The target was the N-terminal of MaoC-like dehydratase domain-containing protein from Pseudomonadota.

Target sequence: MSILPKQPGWWFEDIIVGRSYDFGAAKVTADDIALFHERFAPNLPLKASEKGREGAGPRAAESHVYALWRRMLWEETREWPVLQRLGQDALRYYKAVYAGEELSVRLTFLATEDRNDREGVLTASHEVQDQDGLLVMSVMTRTLMAKRPPRD

Starting binder sequence: MDEEFEAVVALLRNAEQYSFEEIERRVAEFFARRDELDDDTPENIREVAEVQRRFLRYLAAKQQ

In silico complex, binder last:
Amino acid sequence: MSILPKQPGWWFEDIIVGRSYDFGAAKVTADDIALFHERFAPNLPLKASEKGREGAGPRAAESHVYALWRRMLWEETREWPVLQRLGQDALRYYKAVYAGEELSVRLTFLATEDRNDREGVLTASHEVQDQDGLLVMSVMTRTLMAKRPPRD
Amino acid sequence: MDEEFEAVVALLRNAEQYSFEEIERRVAEFFARRDELDDDTPENIREVAEVQRRFLRYLAAKQQ
Repeated sequence: MSILPKQPGWWFEDIIVGRSYDFGAAKVTADDIALFHERFAPNLPLKASEKGREGAGPRAAESHVYALWRRMLWEETREWPVLQRLGQDALRYYKAVYAGEELSVRLTFLATEDRNDREGVLTASHEVQDQDGLLVMSVMTRTLMAKRPPRD
Repeated sequence: MDEEFEAVVALLRNAEQYSFEEIERRVAEFFARRDELDDDTPENIREVAEVQRRFLRYLAAKQQ
């Protein structure tokens, strides 16, 4: 369980552009890599990268890393007042991920666009990092966020 | 090369002097060249990540 606030703390008006924070922890296990590979990526080798990193354990597919990011994001943001996810851009991978590594996410609020009295658009970057802080994956999202409900 | 990295960073620092199309082209060329090198050293990863961070800030600013 995350130590995040129990109440939604991220009404559109609460977003501070330029702020970053880290969240999530996903241990990449050999068992999960094998299961994901069997179900979704049977054409990819389970061995270490082509560069011959013997003893590193199996390598996670890039789509598996993406899925781990989505899981961590959902756990972090499930109580956020998200109205709609508007898309993703600039997805990029930086290094392979092997069994035994641990991933986390750094979220940065890049911009907000006020739309009307009830909603606005958040543009954010997400950086998936390994246990050494080295970047594994990055992506930019646009999300329609609710404003605080009017008082009645 | 470090010189290529510094040039793209300078481009992005001065992005208002260029069209969006020029910025996008120059950044895409940088990424393509770094992908072609297949360099997984921490130094290369940090440089590629820095260009990406600057480019994402640029894209976000274009949306207001």

All structures and outcomes here were predicted computationally, and none has been tested by experiment.

## Variant 1: positions 41 and 56

The first variant changed the binder's T to S at position 41 and L to M at position 56. T41, in a loop, made no stable target contact, while L56, on helix 3, rested against target M140.

Predicted affinity rose, and this became the running best. M56 kept the M140 contact and also reached target A90, S138 and V139, although binder Q52 lost a hydrogen bond to S138. With S41 still unengaged, the likelier explanation is that flexible, unbranched methionine fitted along the target's strands.

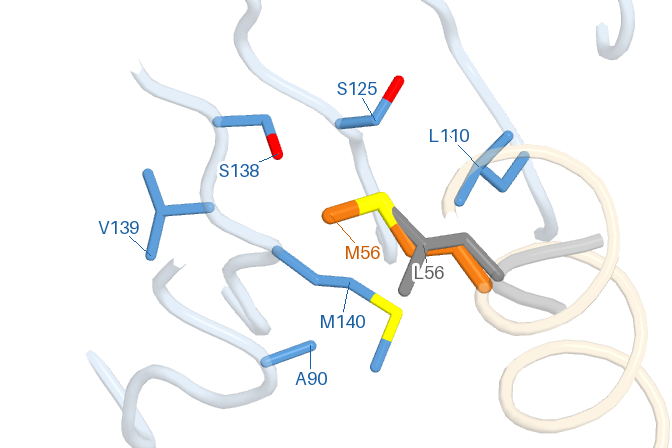
L to M at position 56, with the old side chain gray, the new one orange, and target residues including A90, S138 and M140 blue. In every panel, a dashed line is a polar contact in that particular model; the text counts only contacts that most of the models share.

## Variant 2: positions 49, 56, 59 and 60

Helix 3 received A to I at position 49, M to W at 56, L to M at 59 and A to F at 60. A49 had grazed target Y94 and L135, M56 and L59 had shared target M140, and A60 had touched target L110.

The modelled interface deteriorated sharply, and the variant was dropped. The binder could not be placed reliably, so its contacts are unknown. The added bulk may have kept the helix from lying close.

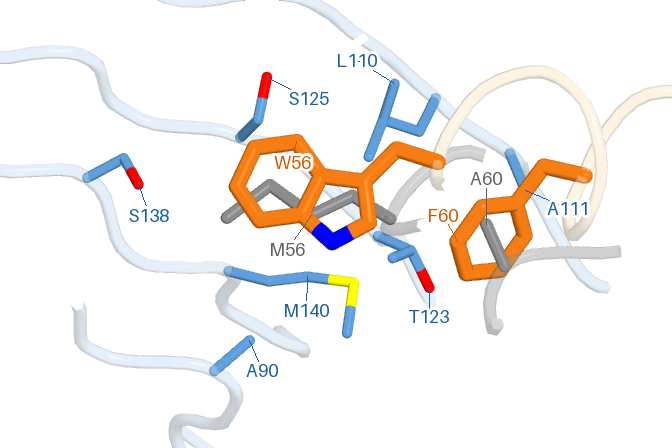
M to W at position 56 and A to F at 60, with target A90, L110, T123 and M140.

## Variant 3: positions 53, 56 and 63

Next came R to I at position 53, M to E at 56 and Q to N at 63. R53 had formed a salt bridge with target E127, M56 had covered the patch around target M140, and Q63 had hydrogen-bonded to target R142.

This variant was predicted to bind far more weakly and was discarded. No dependable binding arrangement emerged. Removing a salt bridge and putting a charge on a largely nonpolar patch are both plausible causes.

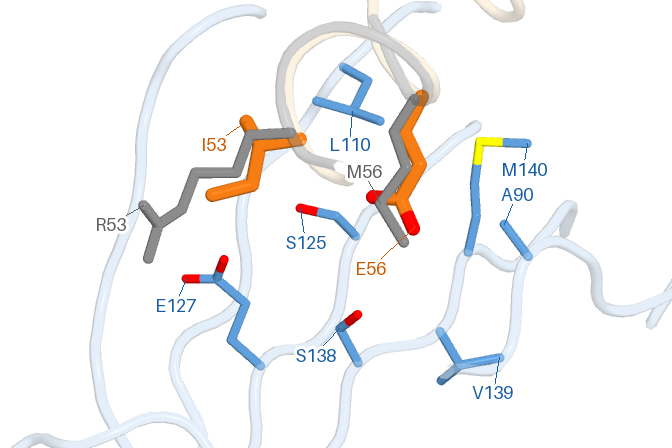
M to E at position 56 and R to I at 53, overlaid on the earlier design's pose beside target E127, S138 and M140.

## Variant 4: positions 17 and 56

Q to L at position 17, a helix 1 site without stable target contact, accompanied M to F at 56, where methionine had touched target A90 and S138 through M140.

Predicted affinity fell, leaving the running best unchanged. F56 retained those partners and added target S125, while binder I45 lost contact with target Y94. A rigid ring may have shifted the helix, but the contacts do not clearly explain the decline.

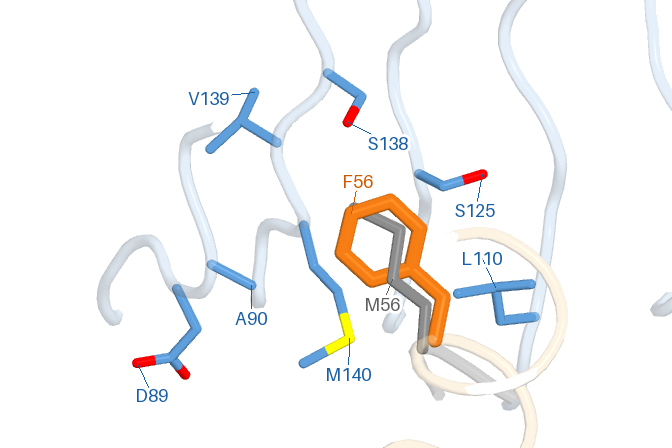
M to F at position 56, with target A90, S125, S138 and M140.

## Variant 5: positions 24 and 48

This variant combined E to K at position 24 with V to N at 48. E24, on helix 2, had no lasting target partner; V48, on helix 3, lay against target Y94.

The pair was expected to enhance affinity and was carried forward. N48 still touched Y94, and K24 remained unengaged. Binder Q52 now met Y94 as I45 left it, and binder D38 gained a salt bridge with target K51. A polar side chain may suit the surroundings of the tyrosine, though neither substitution was tested alone.

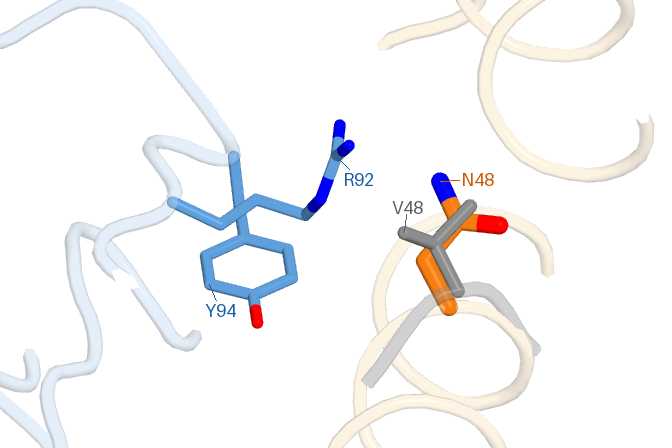
V to N at position 48, beside target R92 and Y94.

## Variant 6: positions 48 and 56

N to D at position 48 altered the residue against target Y94, and M to F at 56 again altered the one over target M140.

Predicted affinity was essentially unchanged, so the running best stayed. D48 kept Y94, and F56 again added target S125. Touching more of the target brought no evident benefit.

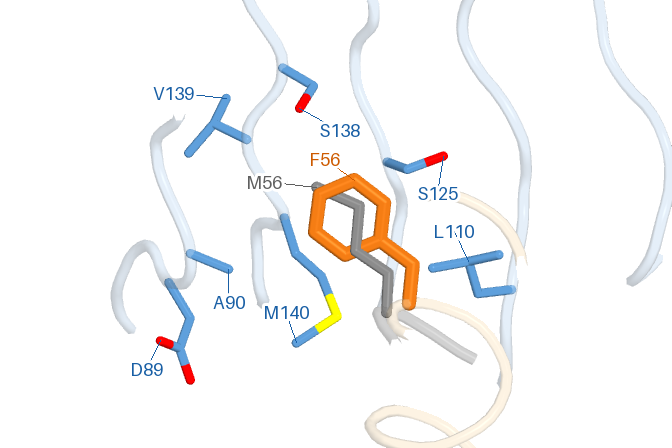
M to F at position 56, near target A90, S125 and M140.

## Variant 7: positions 37, 45, 52 and 56

The substitutions were L to A at position 37, I to V at 45, Q to E at 52 and M to I at 56. L37 had no stable partner, and I45 touched target K95 and L135. Q52 hydrogen-bonded to the backbone of target A90, a residue that M56 also touched.

Predicted affinity fell steeply, and none was kept. E52 formed a salt bridge with target R92 but lost the backbone bond, V45 made only glancing contact, and I56 touched just target L110 and M140. Shorter, branched side chains probably filled these sites poorly, and glutamate lacks glutamine's hydrogen-bond donor.

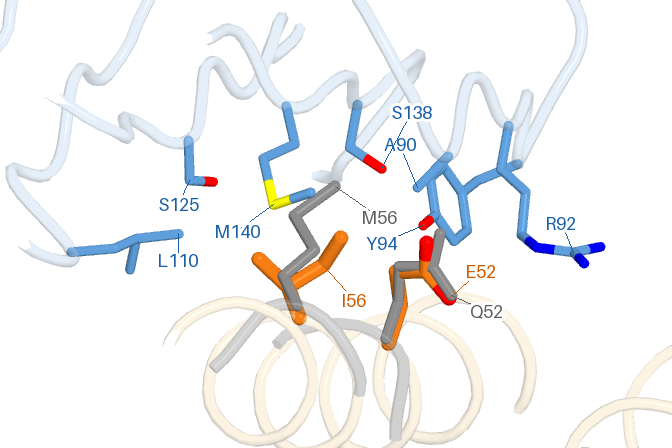
M to I at position 56 and Q to E at 52, with target A90, R92, L110 and M140.

## Variant 8: positions 38, 52 and 63

D to G at position 38, Q to N at 52 and Q to M at 63 replaced residues that made polar bonds to target K51, A90 and R142, respectively.

The modelled interface deteriorated, and the running best stood. G38 lost the salt bridge, N52 bonded to target Y94 and S138 instead of A90, and M63 lay against target T123 and R142. Binder M56 also slipped off target S138 and V139. Any of these losses could have contributed.

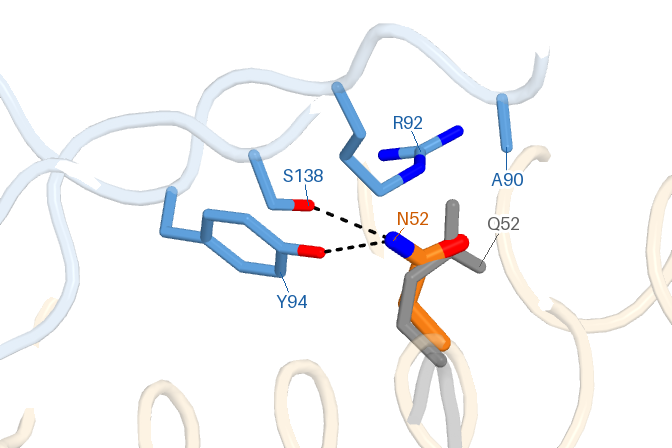
Q to N at position 52, with target A90, Y94 and S138.

## Variant 9: positions 31, 40, 57 and 59

This variant carried F to Y at position 31, D to T at 40, R to K at 57 and L to F at 59. F31 had rested on target R92 and L59 on target M140; D40 and R57 had only brushed the target.

Much weaker binding was predicted, and the variant was set aside. Y31 kept R92 and F59 added target D89, but binder D35 lost its salt bridge to R92, and binder D38 switched from target K51 to target R59. Helix 2 and the following loop may have shifted unfavorably.

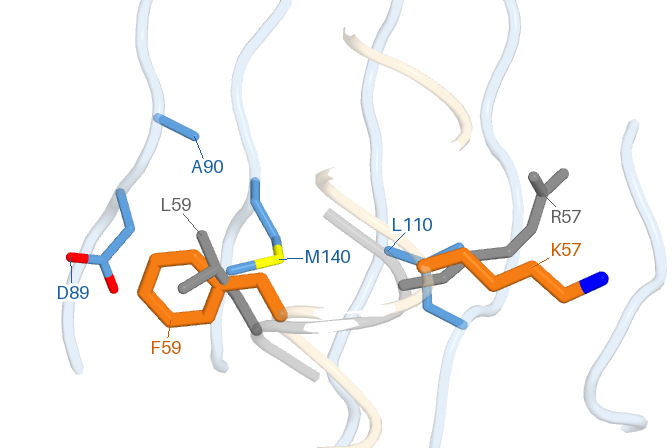
L to F at position 59 and R to K at 57, with target D89, L110 and M140.

## Variant 10: positions 38, 52, 59 and 64

D to Q at position 38 joined Q to F at 52, L to F at 59 and Q to Y at 64. On the target, the old residues had respectively paired with K51, bonded to A90, touched M140 and grazed E113.

The set was expected to reduce affinity greatly and was not retained. Q38 lost its partner, and F52 moved to target S125, E127 and S138. F59 kept M140, and Y64 reached target T123 and R142. Phenylalanine at 52 could not supply the backbone bond and may have crowded binder M56, which lost target S138 and V139.

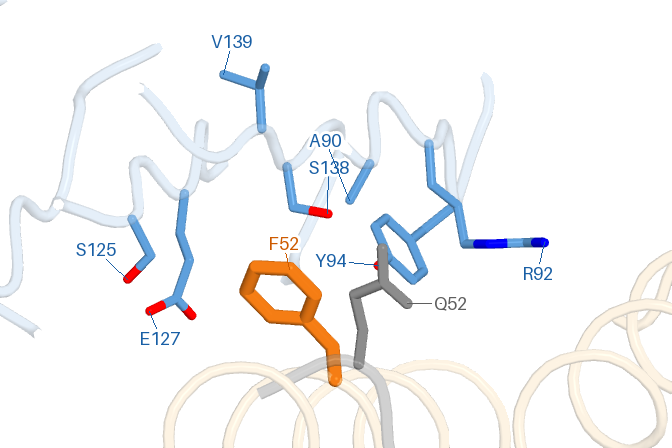
Q to F at position 52, with target A90, S125, E127 and S138.

## Variant 11: positions 3, 48, 55 and 63

The substitutions were E to K at position 3, N to D at 48, F to Y at 55 and Q to M at 63. E3 and F55 lacked stable target contacts, N48 touched target Y94, and Q63 hydrogen-bonded to target R142.

The modelled interface improved, giving a new running best. D48 stayed on Y94 and M63 lay against R142, perhaps using the arginine's nonpolar stem. K3 and Y55 were unengaged, and binder D38 lost its salt bridge to target K51. The contacts leave the gain largely unexplained.

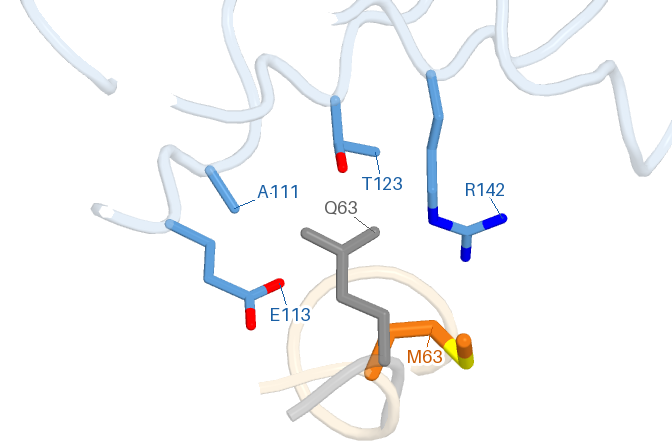
Q to M at position 63, near target T123 and R142.

## Variant 12: positions 38, 45, 48 and 56

Next were D to G at position 38, I to V at 45, D to N at 48 and M to F at 56. D38 had a backbone hydrogen bond with target K51, I45 touched target K95 and L135, D48 met target Y94, and M56 covered the patch around target M140.

Predicted affinity fell, so these were dropped. G38 disengaged, V45 traded K95 for target L134, and N48 and F56 kept the same partners. Binder Q52 lost its bond to target A90, a possible source of the decline.

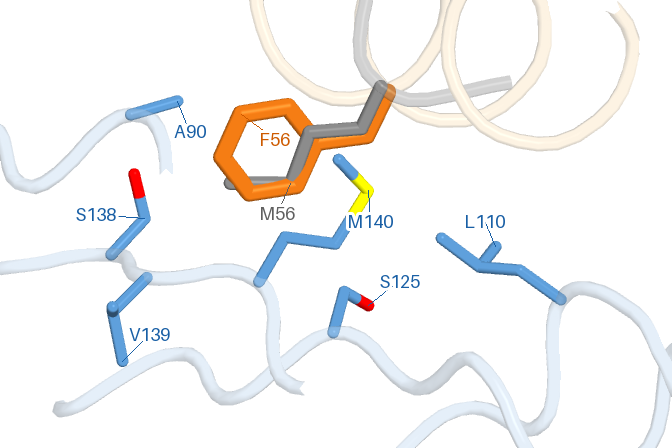
M to F at position 56, among target A90, S125, V139 and M140.

## Variant 13: positions 40, 56 and 64

D to Y at position 40 came with M to S at 56 and Q to Y at 64. D40 had skimmed the target, M56 had spanned target A90, S125 and S138 through M140, and Q64 had bonded to the backbone of target T112.

The modelled interface deteriorated badly, and the variant was discarded. Y40 met target Y94 and K95, and Y64 exchanged its bond for contact with target A111 and E113. S56 reached only M140. Rings at the edges apparently could not compensate for an underfilled center.

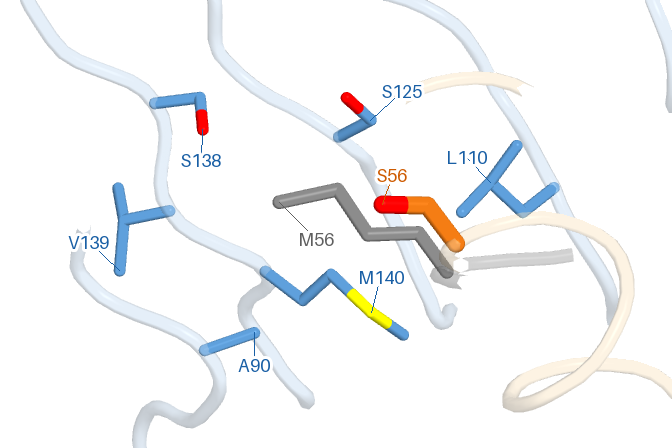
M to S at position 56, with target A90, S138 and M140.

## Variant 14: positions 31 and 35

On helix 2, F to W at position 31 and D to Q at 35 altered partners of target R92, which F31 lay against and D35 held by a salt bridge.

The variant was predicted to bind more weakly and was not kept. W31 still touched R92, but Q35 had no lasting contact, suggesting that the negative charge mattered.

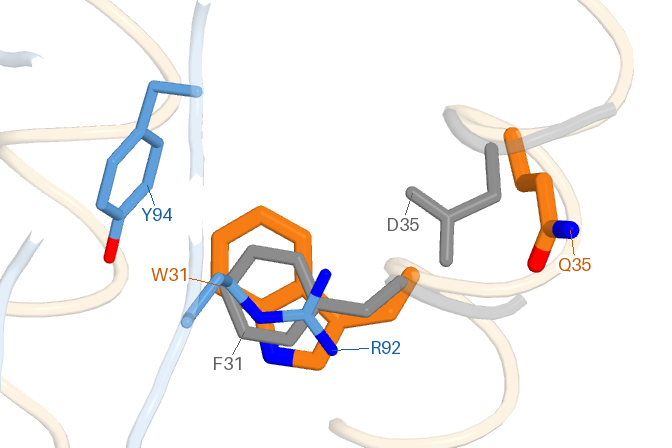
F to W at position 31 and D to Q at 35, with target R92 and Y94.

## Variant 15: positions 31, 57 and 64

This variant made F to R at position 31, R to Q at 57 and Q to F at 64. F31 had touched target R92, R57 had grazed target L110, and Q64 had bonded to target T112.

Predicted affinity fell, and the running best held. R31 placed a positive charge beside R92, Q57 still grazed L110, and F64 swapped its bond for contact with target E113, V121 and T123. Repulsion may have contributed, as may binder M56's loss of target S138 and V139.

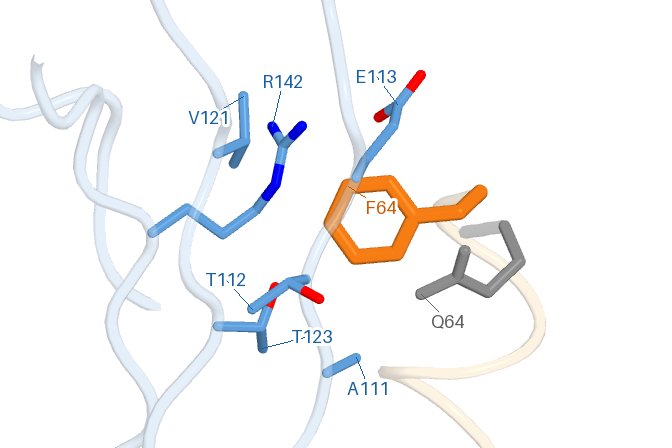
Q to F at position 64, with target T112, E113, V121 and T123.

## Variant 16: positions 39, 45 and 49

D to F at position 39 accompanied I to R at 45 and A to Q at 49. D39 and A49 had made only light contacts, whereas I45 sat against target K95 and L135.

These were expected to reduce affinity sharply and were dropped. F39 was unengaged, and Q49 bonded to target E127 and touched L135. R45 retained only K95, and binder P42 lost target L134. Arginine probably suited neither the nearby leucines nor the positive lysine.

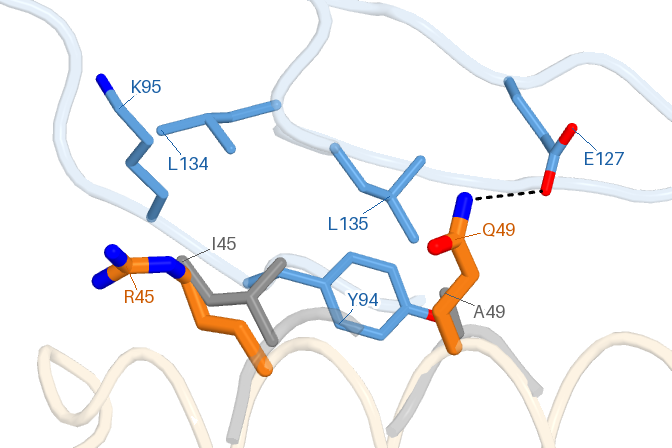
I to R at position 45 and A to Q at 49, with target K95, E127 and L135.

## Variant 17: positions 44, 46 and 52

Helix 3 received N to A at position 44, R to N at 46 and Q to N at 52. Only Q52 had stable contacts, bonding to the backbone of target A90 and touching target Y94.

Tighter binding was predicted, and this became the running best. A44 and N46 stayed unengaged, while N52 hydrogen-bonded to target Y94 and S138 and, unlike in variant 8, kept the A90 bond. Binder Y55 now reached A90, and L59 reached target D89. The shorter amide may have let the helix settle closer in this sequence context.

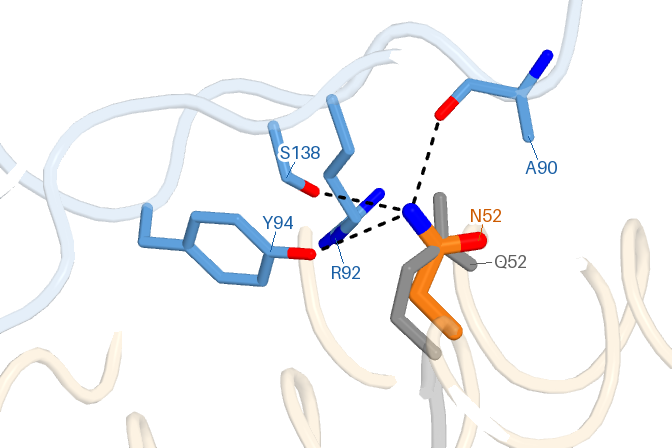
Q to N at position 52, beside target A90, R92, Y94 and S138.

## Variant 18: positions 45 and 55

I to L at position 45 was paired with Y to F at 55. I45 had touched target Y94, K95 and L135, and Y55 had touched target A90.

The modelled interface deteriorated, and neither was kept. L45 traded L135 for target L134, F55 lost stable contact, and binder N52 lost its A90 bond. Even these conservative substitutions may have disturbed the seating of the helix.

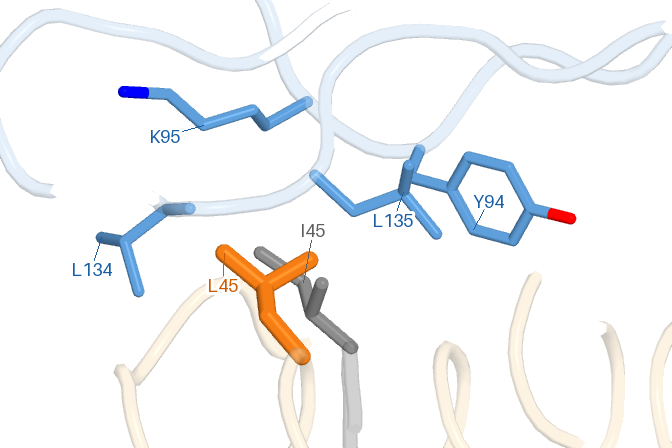
I to L at position 45, with target Y94, K95, L134 and L135.

## What the predictions favored

Variant 17 was the best overall, with predicted affinity far above that of the starting binder. It accumulated the substitutions of variants 1, 5, 11 and 17.

Final binder sequence: MDKEFEAVVALLRNAEQYSFEEIKRRVAEFFARRDELDDDSPEAINEDAEVNRRYMRYLAAKMQ

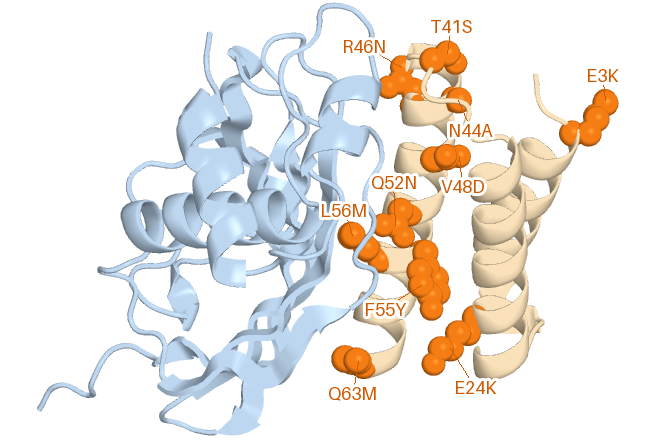
The final complex, with the target pale blue, the binder pale orange, and side chains that differ from the start as orange spheres.

The predictions favored an interface carried by binder helix 3. At its center were a flexible methionine at 56, spread over target A90, S125 and S138 through M140, and an amide at 52 that bonded to the A90 backbone. Around them, the best design had isoleucine at 45 against target Y94, K95 and L135, aspartate at 48 beside target R92 and Y94, and arginine at 53 paired with target E127. Binder Y55, L59, A60 and M63 extended the contact, and Q64 bonded to the backbone of target T112. From helix 2, phenylalanine at 31 and aspartate at 35 engaged target R92.

The predictions disfavored variants with small, charged or branched residues at 56, and rings there never came with a gain. They also disfavored variants with glutamate or phenylalanine at 52, arginine at 31, any tested replacement at 45, larger residues at 49 or 60, or rings at 59 or 64. Because substitutions always came in groups, each of these preferences remains an inference.